# Minibinder mutations against a Clostridium ferritin-like domain-containing protein

The target was a ferritin-like domain-containing protein from Clostridium.

Target sequence: MKNRNINDLNTLLKGEYMAIDKYDHYIKGIVNEQVKGELQNIQKMHKKQAENISTKIQQLGGNPLNGSGITGFISDIASNIRNEKDAQSILKGAIEGEKMGLDATTQILNNITDEDSKNLINGIINENRNALSALGSITNNSNNIQ

Starting binder sequence: MAEAVREFEAFLDALMADDELSLEEKQRRFKRVARATGRRIKKIKDPKERRLATFKYNVGRIDFAEYVQERSQ

The predicted pose of the binder on its target:
């Protein structure tokens, strides 16, 4: 049903807002400029995904979640990140977050019936896999990161 | 995983639908149940199962925050 697809897309959108906030915290804490740039690229990816999900929800006749209304609460969820400045700790947290998002998005895809929404979500899954790979690569090269 | 998160989701649905409790009482009950649910999720051994449970738990917390915001005018 259309309403179930809208609810699932809003669940994804909540996930995107959580990710955007976590990356904002990581970016503010990180000292290493190379790692910072990569985190900024991945945050931009999530911002674009949130925009695309919001547009799809509107196209289906739904009301997309307004992230500005829950920013403070999203920050409380991210409070476990602390004032991490160590690149290895930040990269580990980002990898775990991307794994969680990927697992959740894949599960939601199984319930989606609208073909345009399936195509959007498959694109998101591919982008998230690429982000996870990029985080893995920069983590493996961390010996050269001061 | 299914039981802890399923119980939490059912609790939230009932709490937000309730017409008798004050918003303050709802927030107090939410805080208590959310803490207990978080502890149960941390005990899940399988990493994938734990990640999915954590995601749904966080979604429920966002849902309640949105509910409170709409009523805190």
């Amino acid at each position: 049903m259309k309403n179930r697809n809208i609810n699932d897309l809003n669940t994804l959108l909540k996930g995107e807002y959580m990710a955007i906030d976590k990356y904002d915290h990581y970016i503010k804490g990180i000292v290493n400029e190379q790692v910072k740039g990569e985190l900024q690229n991945i945050q931009k990816m999530h911002k674009k995904q949130a925009e695309n999900i919001s547009t799809k929800i509107q196209q289906l006749g739904g009301n997309p979640l307004n992230g500005s209304g829950i920013t403070g609460f999203i920050s409380d969820i991210a409070s476990n990140i602390r004032n991490e400045k160590d690149a290895q700790s930040i990269l580990k947290g980002a990898i775990e977050g991307e794994k969680m998002g990927l697992d959740a998005t894949t599960q939601i895809l199984n319930n989606i019936t609208d073909e345009d929404s399936k195509n959007l979500i498959n694109g998101i899954i591919n982008e998230n896999r690429n982000a996870l790979s990029a985080l893995g690569s920069i983590t493996n090269n961390s010996n050269n990161i001061q | 995983m299914a039981e802890a998160v399923r119980e939490f989701e059912a609790f939230l649905d009932a709490l937000m639908a309730d017409d008798e409790l004050s918003l303050e009482e709802k927030q107090r009950r939410f805080k208590r149940v959310a803490r207990a649910t978080g502890r149960r999720i941390k005990k899940i051994k399988d990493p994938k199962e734990r990640r999915l449970a954590t995601f749904k738990y966080n979604v429920g917390r966002i849902d309640f925050a949105e509910y409170v915001q709409e009523r805190s005018q």

All structures, and all judgments of whether a mutation strengthened, weakened or maintained binding, were computed rather than measured.

## 1. K56→H

K56→H, in the binder's third helix, was computed to be favorable relative to the starting design. Lysine and histidine both hydrogen-bonded to target Q107, so the local contacts did not explain the gain. Elsewhere, binder R61 formed a hydrogen bond to the backbone of target I77, while binder N58 lost contact with that residue. This design became the reference.

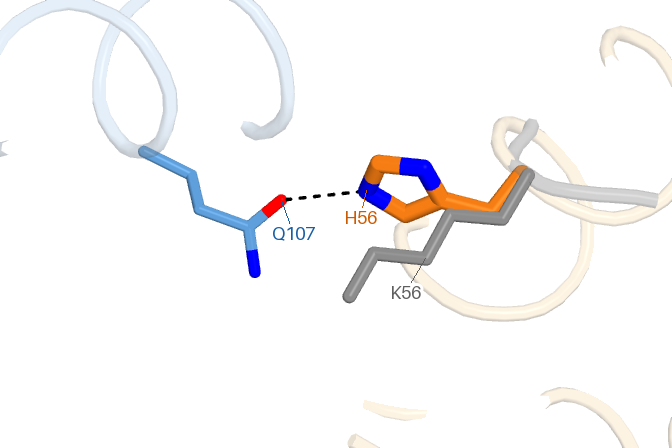
K56→H beside target Q107, with the old side chain in gray, the new one in orange and target residues in blue. Each close-up shows one of several predicted models, with close polar atoms joined by dashes; some don't hold up in repeat predictions, and the text doesn't count them.

## 2. R51→I

R51→I was expected to reduce affinity sharply and was discarded. From the same helix, binder R51 had formed salt bridges with target E96 and D103 while lying against target K99 and M100. With isoleucine, the complex could not be modelled reliably. A short, uncharged side chain cannot pair with those carboxylates, which probably accounted for the loss.

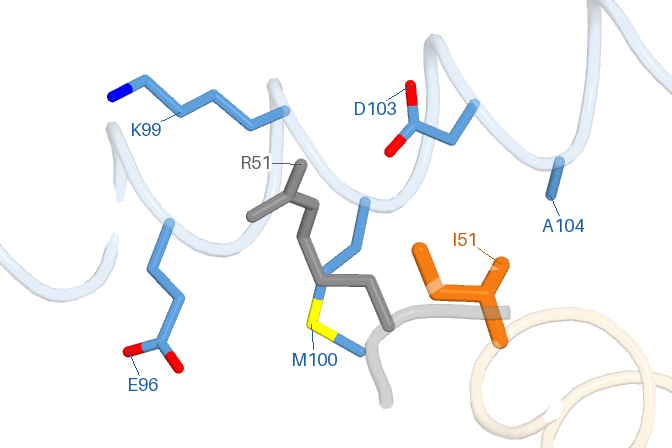
R51→I with target E96, K99, M100, D103 and A104.

## 3. V59→Q

V59→Q underperformed the reference in silico and was not kept. Valine had rested on target T11; glutamine preserved that contact, hydrogen-bonded to the T11 backbone and reached target K14. However, binder F55 lost contact with target G15 and M18, and binder E66 with target L65. The longer side chain may have gained its hydrogen bond at the expense of neighboring packing.

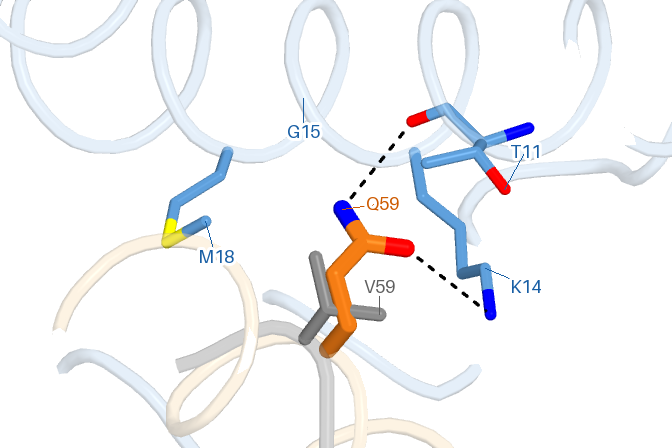
V59→Q with target T11, K14, G15 and M18.

## 4. R51→M and E66→Q

Together, R51→M and E66→Q were computed to be strongly unfavorable, and the reference stood. Methionine retained arginine's packing against target K99 and M100 but not its salt bridges to E96 and D103. Farther along the helix, binder E66 had lain against target L65, whereas glutamine only grazed target L65 and I70. The mutations were not separated, although design 2 made the missing arginine a likely contributor.

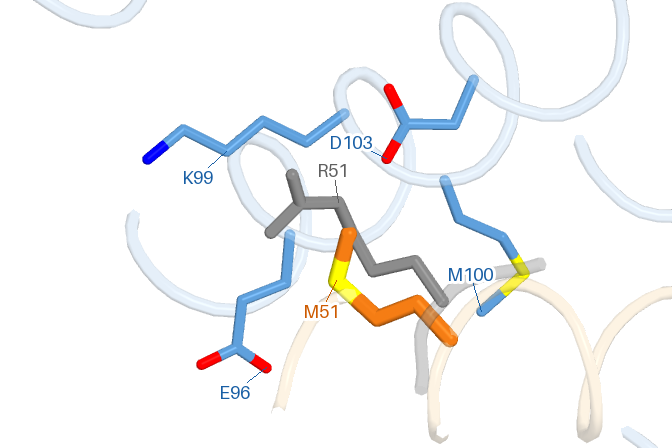
R51→M with target E96, K99, M100 and D103.

## 5. L52→Q and D63→E

The design carrying L52→Q and D63→E underperformed by a wide margin in silico and was dropped. Binder L52 had covered target D103, A104 and Q107, of which glutamine touched only Q107. Glutamate at binder position 63 preserved the salt bridge to target K14. A polar amide may have suited the leucine's site poorly, but the longer acid could also have contributed.

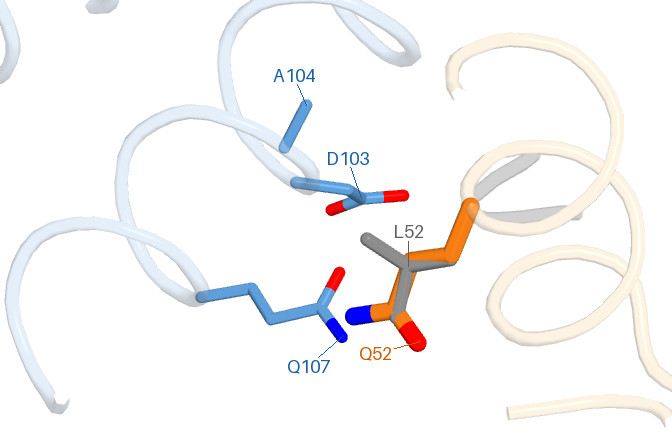
L52→Q with target D103, A104 and Q107.

## 6. R51→L and V59→S

A large reduction in affinity was expected for R51→L with V59→S, and neither was retained. No dependable binding arrangement emerged. Leucine could not reproduce the arginine's salt bridges to target E96 and D103, and serine offered less nonpolar surface than valine to target T11. Their shares were unknown, but the result agreed with the earlier losses on removing binder R51.

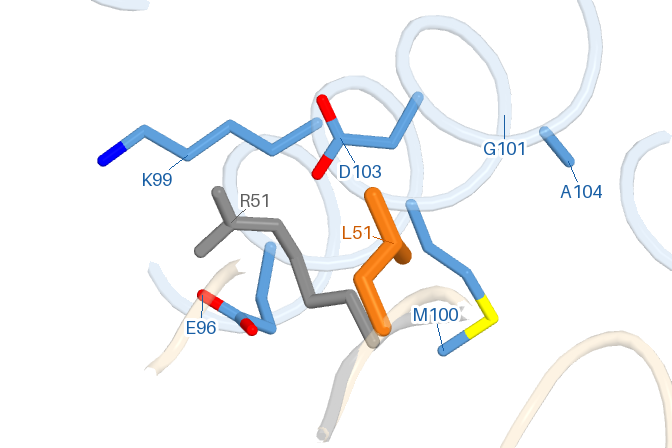
R51→L, superimposed on the earlier design's pose, with target E96, K99, M100, G101, D103 and A104.

## 7. Q69→K

Q69→K, near the end of the binder's third helix, was computed to be neutral, leaving the reference unchanged. In the reference, glutamine hydrogen-bonded to the backbone of target G69 and touched target F73. Lysine, also a hydrogen-bond donor, kept the bond but lost the F73 contact, which appeared dispensable at this position.

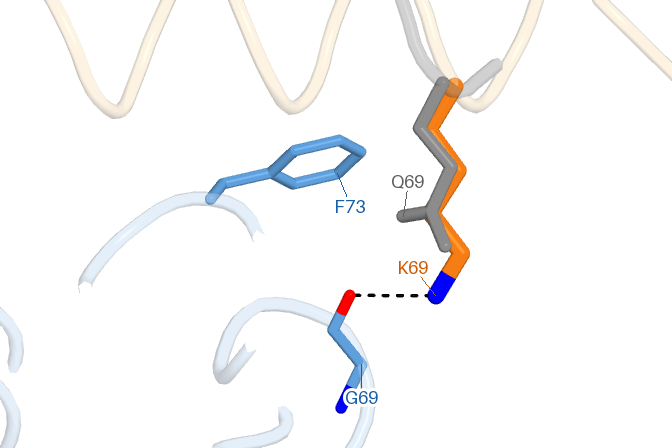
Binder Q69→K with target G69 and F73.

## 8. R61→I and Q69→M

R61→I combined with Q69→M was expected to reduce affinity and was set aside. Isoleucine packed against target I74 and I77 but could not make arginine's hydrogen bond to the I77 backbone. Methionine touched target G69 without glutamine's hydrogen bond or its contact with target F73. Binder F30 reached target I77, while binder V59 left target T11. The new nonpolar contacts apparently did not offset the other changes, and neither mutation could be singled out.

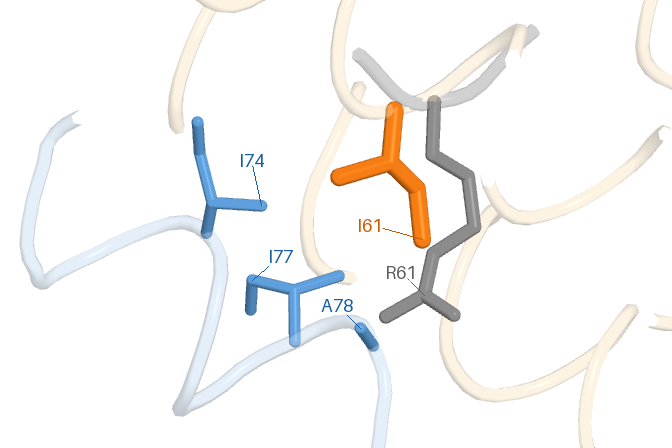
R61→I with target I74, I77 and A78.

## 9. A65→G

A65→G performed on a par with the reference in silico and was not adopted. The methyl group of binder A65 had rested on target F73, which glycine scarcely reached. The hydrogen bond from binder R61 to the backbone of target I77 also disappeared, while binder N58 regained contact with I77. Neither lost interaction seemed essential.

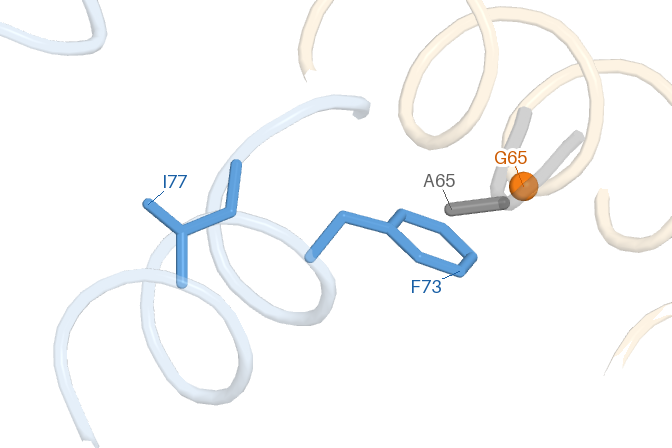
Binder A65→G with target F73 and I77.

## 10. N58→D and Q69→L

Little change in affinity was expected from N58→D with Q69→L, so the reference remained. Aspartate lay against target M18, as the similarly shaped asparagine had. Leucine kept the contact with target F73 but gave up the hydrogen bond to target G69. Design 7 had made the opposite trade with the same outcome, suggesting that binder position 69 depended on neither interaction alone.

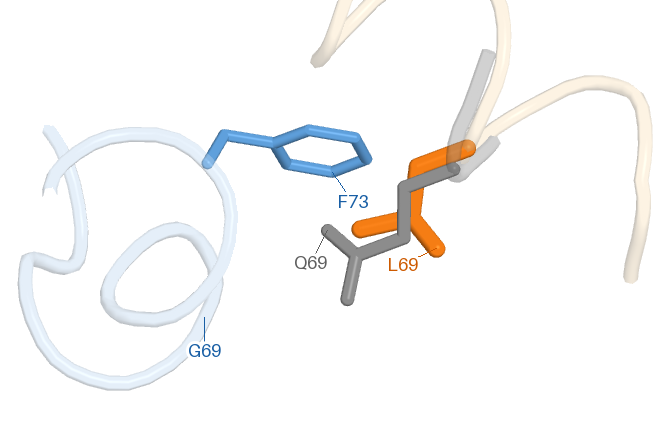
Binder Q69→L with target G69 and F73.

## 11. N58→L and E66→I

N58→L with E66→I outperformed the reference in silico. Leucine took over asparagine's contact with target M18, and isoleucine extended glutamate's contact with target L65 to include target I70. Both mutations replaced a polar side chain facing nonpolar residues with a hydrocarbon one, plausibly improving burial, although their contributions were not isolated. The gain came despite the loss of binder R61's hydrogen bond to target I77. This design, which also carried H56, became the reference.

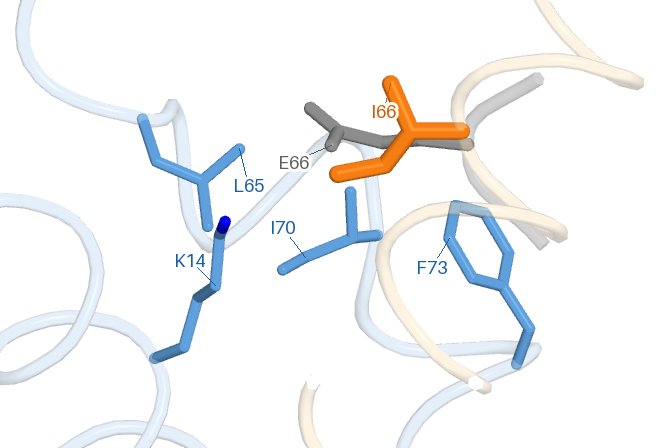
E66→I with target K14, L65, I70 and F73.

## 12. K48→L and V59→L

The pair K48→L and V59→L was computed to be highly unfavorable and was rejected. Leucine at binder position 48 still touched target D103 but placed no positive charge near it. Binder V59 had contacted target T11 and K14, whereas leucine reached only K14. Farther away, binder I66 lost target L65 and binder Q69 lost its hydrogen bond. Either mutation could have been responsible, though design 3 had also suggested that position 59 accommodated longer side chains poorly.

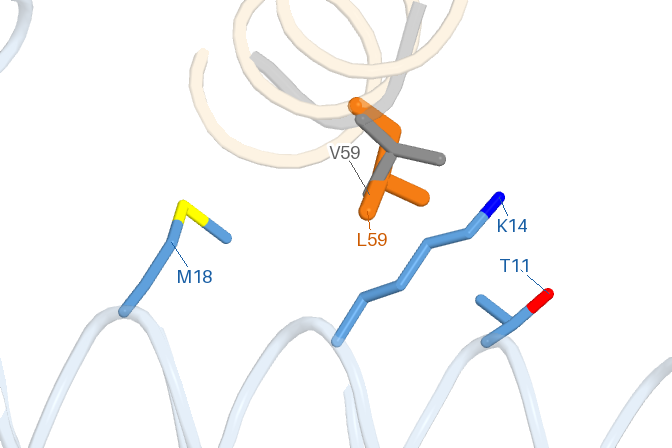
V59→L with target T11, K14 and M18.

## 13. M1→L and L52→I

M1→L and L52→I were together expected to leave affinity about the same and were not carried forward. Binder position 1, in a loop, made no consistent contact with the target as either residue. Isoleucine at position 52 kept target D103 and Q107 but lost A104. Since that loss was tolerated here, nonpolar character may have mattered more than the A104 contact itself, consistent with the glutamine result in design 5.

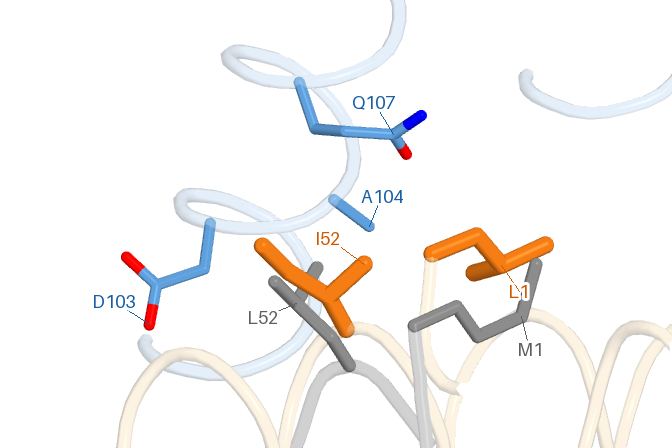
The L52→I and M1→L design, with target D103, A104 and Q107.

## 14. F55→K

In silico, F55→K underperformed severely, and the reference was kept. Binder F55, in the middle of the third helix, had occupied a largely nonpolar site formed by target T11, G15, M18, M100 and A104. The lysine variant could not be placed on the target with confidence. Substituting a flexible, charged chain for the broad ring probably sacrificed packing and made burial costly.

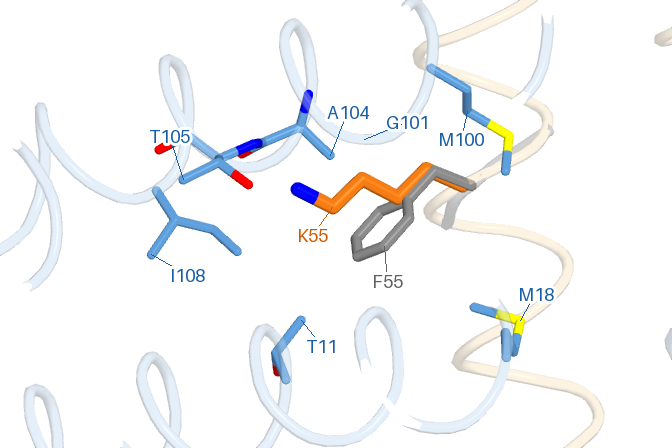
F55→K, superimposed on the earlier design's pose, with target T11, M18, M100, G101, A104, T105 and I108.

## 15. Q69→K

Q69→K, now made in the reference containing L58 and I66, was again computed to be neutral and was not adopted. This time lysine kept the contact with target F73 and lost the hydrogen bond to target G69, the reverse of design 7. Binder I66 also lost contact with target L65. The result reinforced the view that this end of the helix was permissive.

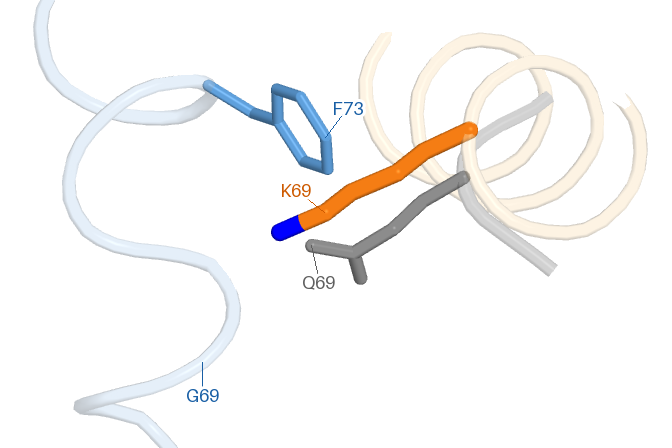
Binder Q69→K with target G69 and F73.

## 16. R61→Q

R61→Q matched the reference in silico and did not replace it. Arginine, which no longer made a hydrogen bond in the reference, simply lay against target I77, and glutamine did likewise. Binder I66 again lost target L65. Unlike R51, this binder arginine formed no salt bridge with the target, which may explain why its charge was dispensable.

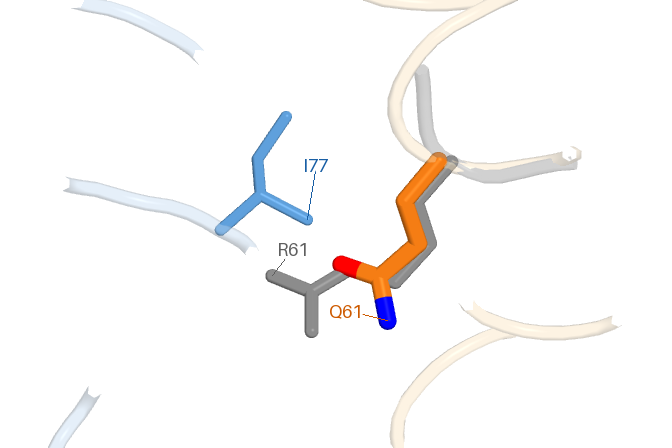
R61→Q with target I77.

## 17. F55→M and R61→F

F55→M with R61→F was expected to reduce affinity greatly, and both were discarded. The predicted complex was too uncertain for new contacts to be assigned. Methionine is nonpolar but lacks the flat, rigid ring that had spanned the site between target M18 and M100. Phenylalanine at binder position 61 added bulk where arginine had met target I77. Loss of F55 was a plausible cause, but this design did not isolate it.

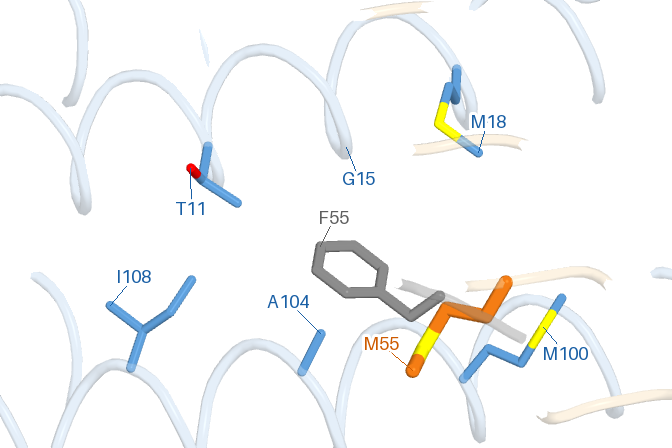
F55→M with target T11, G15, M18, M100, A104 and I108.

## 18. F55→H

F55→H was computed to be strongly unfavorable and was not retained. Once again, no reliable complex was obtained. Histidine is aromatic, but smaller and more polar than the phenylalanine that had contacted target T11, G15, M18, M100 and A104. Taken with the lysine and methionine designs, this suggested that the site required size, ring shape and hydrophobicity together.

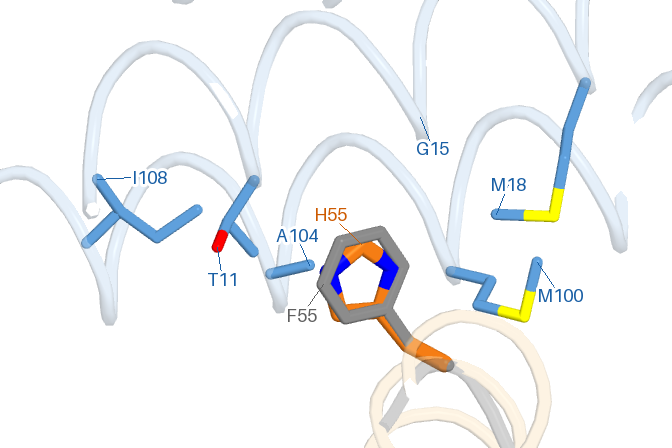
F55→H, superimposed on the earlier design's pose, with target T11, G15, M18, M100, A104 and I108.

## 19. H56→R

No appreciable change in affinity was expected for H56→R, and histidine was kept. Histidine had hydrogen-bonded to target Q107, whereas arginine made no persistent target contact. Binder Q69 also lost its hydrogen bond to target G69. The Q107 bond therefore appeared unnecessary in this background, and the advantage of histidine over lysine in design 1 remained unexplained.

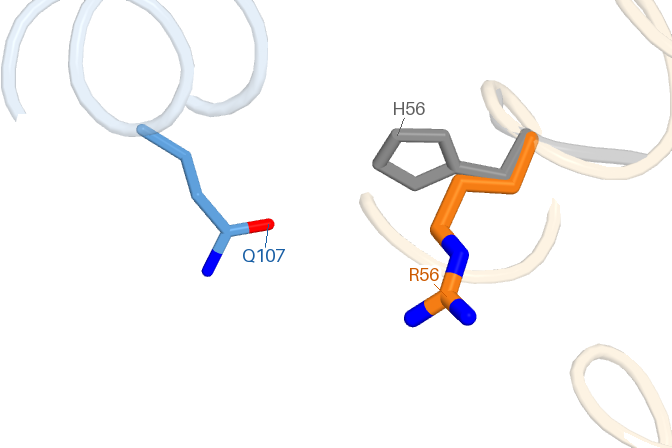
H56→R beside target Q107.

## Final design and preferences of the target

The best design overall was design 11, which carried K56→H, N58→L and E66→I and far outperformed the starting binder in silico. Its interface was predicted with confidence.

Final binder sequence: MAEAVREFEAFLDALMADDELSLEEKQRRFKRVARATGRRIKKIKDPKERRLATFHYLVGRIDFAIYVQERSQ

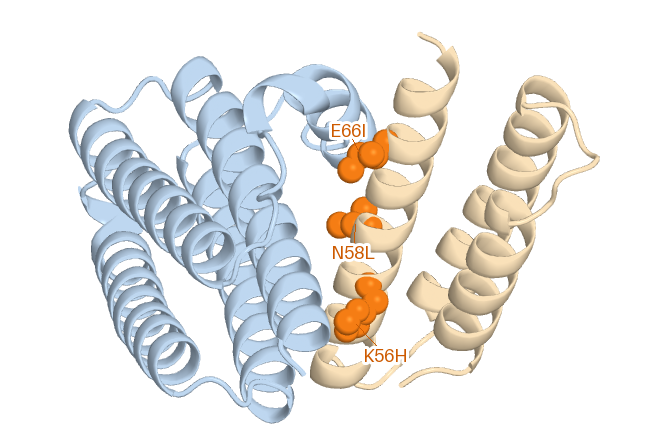
The final complex, with the target in pale blue, the binder in pale orange and side chains that differ from the start as orange spheres.

The predictions favored an interface carried by the binder's third helix and anchored at positions 51 and 55. They called for arginine at 51, paired with target E96 and D103, and phenylalanine at 55, seated among target T11, G15, M18, M100 and A104. Every design that replaced either residue was computed to be far worse.

Around these anchors, the predictions favored compact valine at 59 against target T11 and K14, and leucine or isoleucine at 52 near target D103 and Q107. Leucine at 58 against target M18 and isoleucine at 66 against target L65 and I70 were favored as a pair. Histidine at 56 was preferred to lysine, with arginine about equal to histidine. Binder K48 beside target D103 and binder D63 paired with target K14 were changed only in unfavorable double mutants, so retaining them was the cautious choice. Binder T54 and I62 also contacted the target but were never varied. Binder positions 61, 65 and 69 each tolerated some substitution without a predicted gain.

The predictions argued against uncharged residues at binder position 51, smaller or more polar residues at 55 and longer side chains at 59, and less directly against a polar residue at 52 or combining I61 with M69. They favored preserving the salt bridges and central packing, and matching nonpolar target surface with nonpolar side chains, over adding individual hydrogen bonds.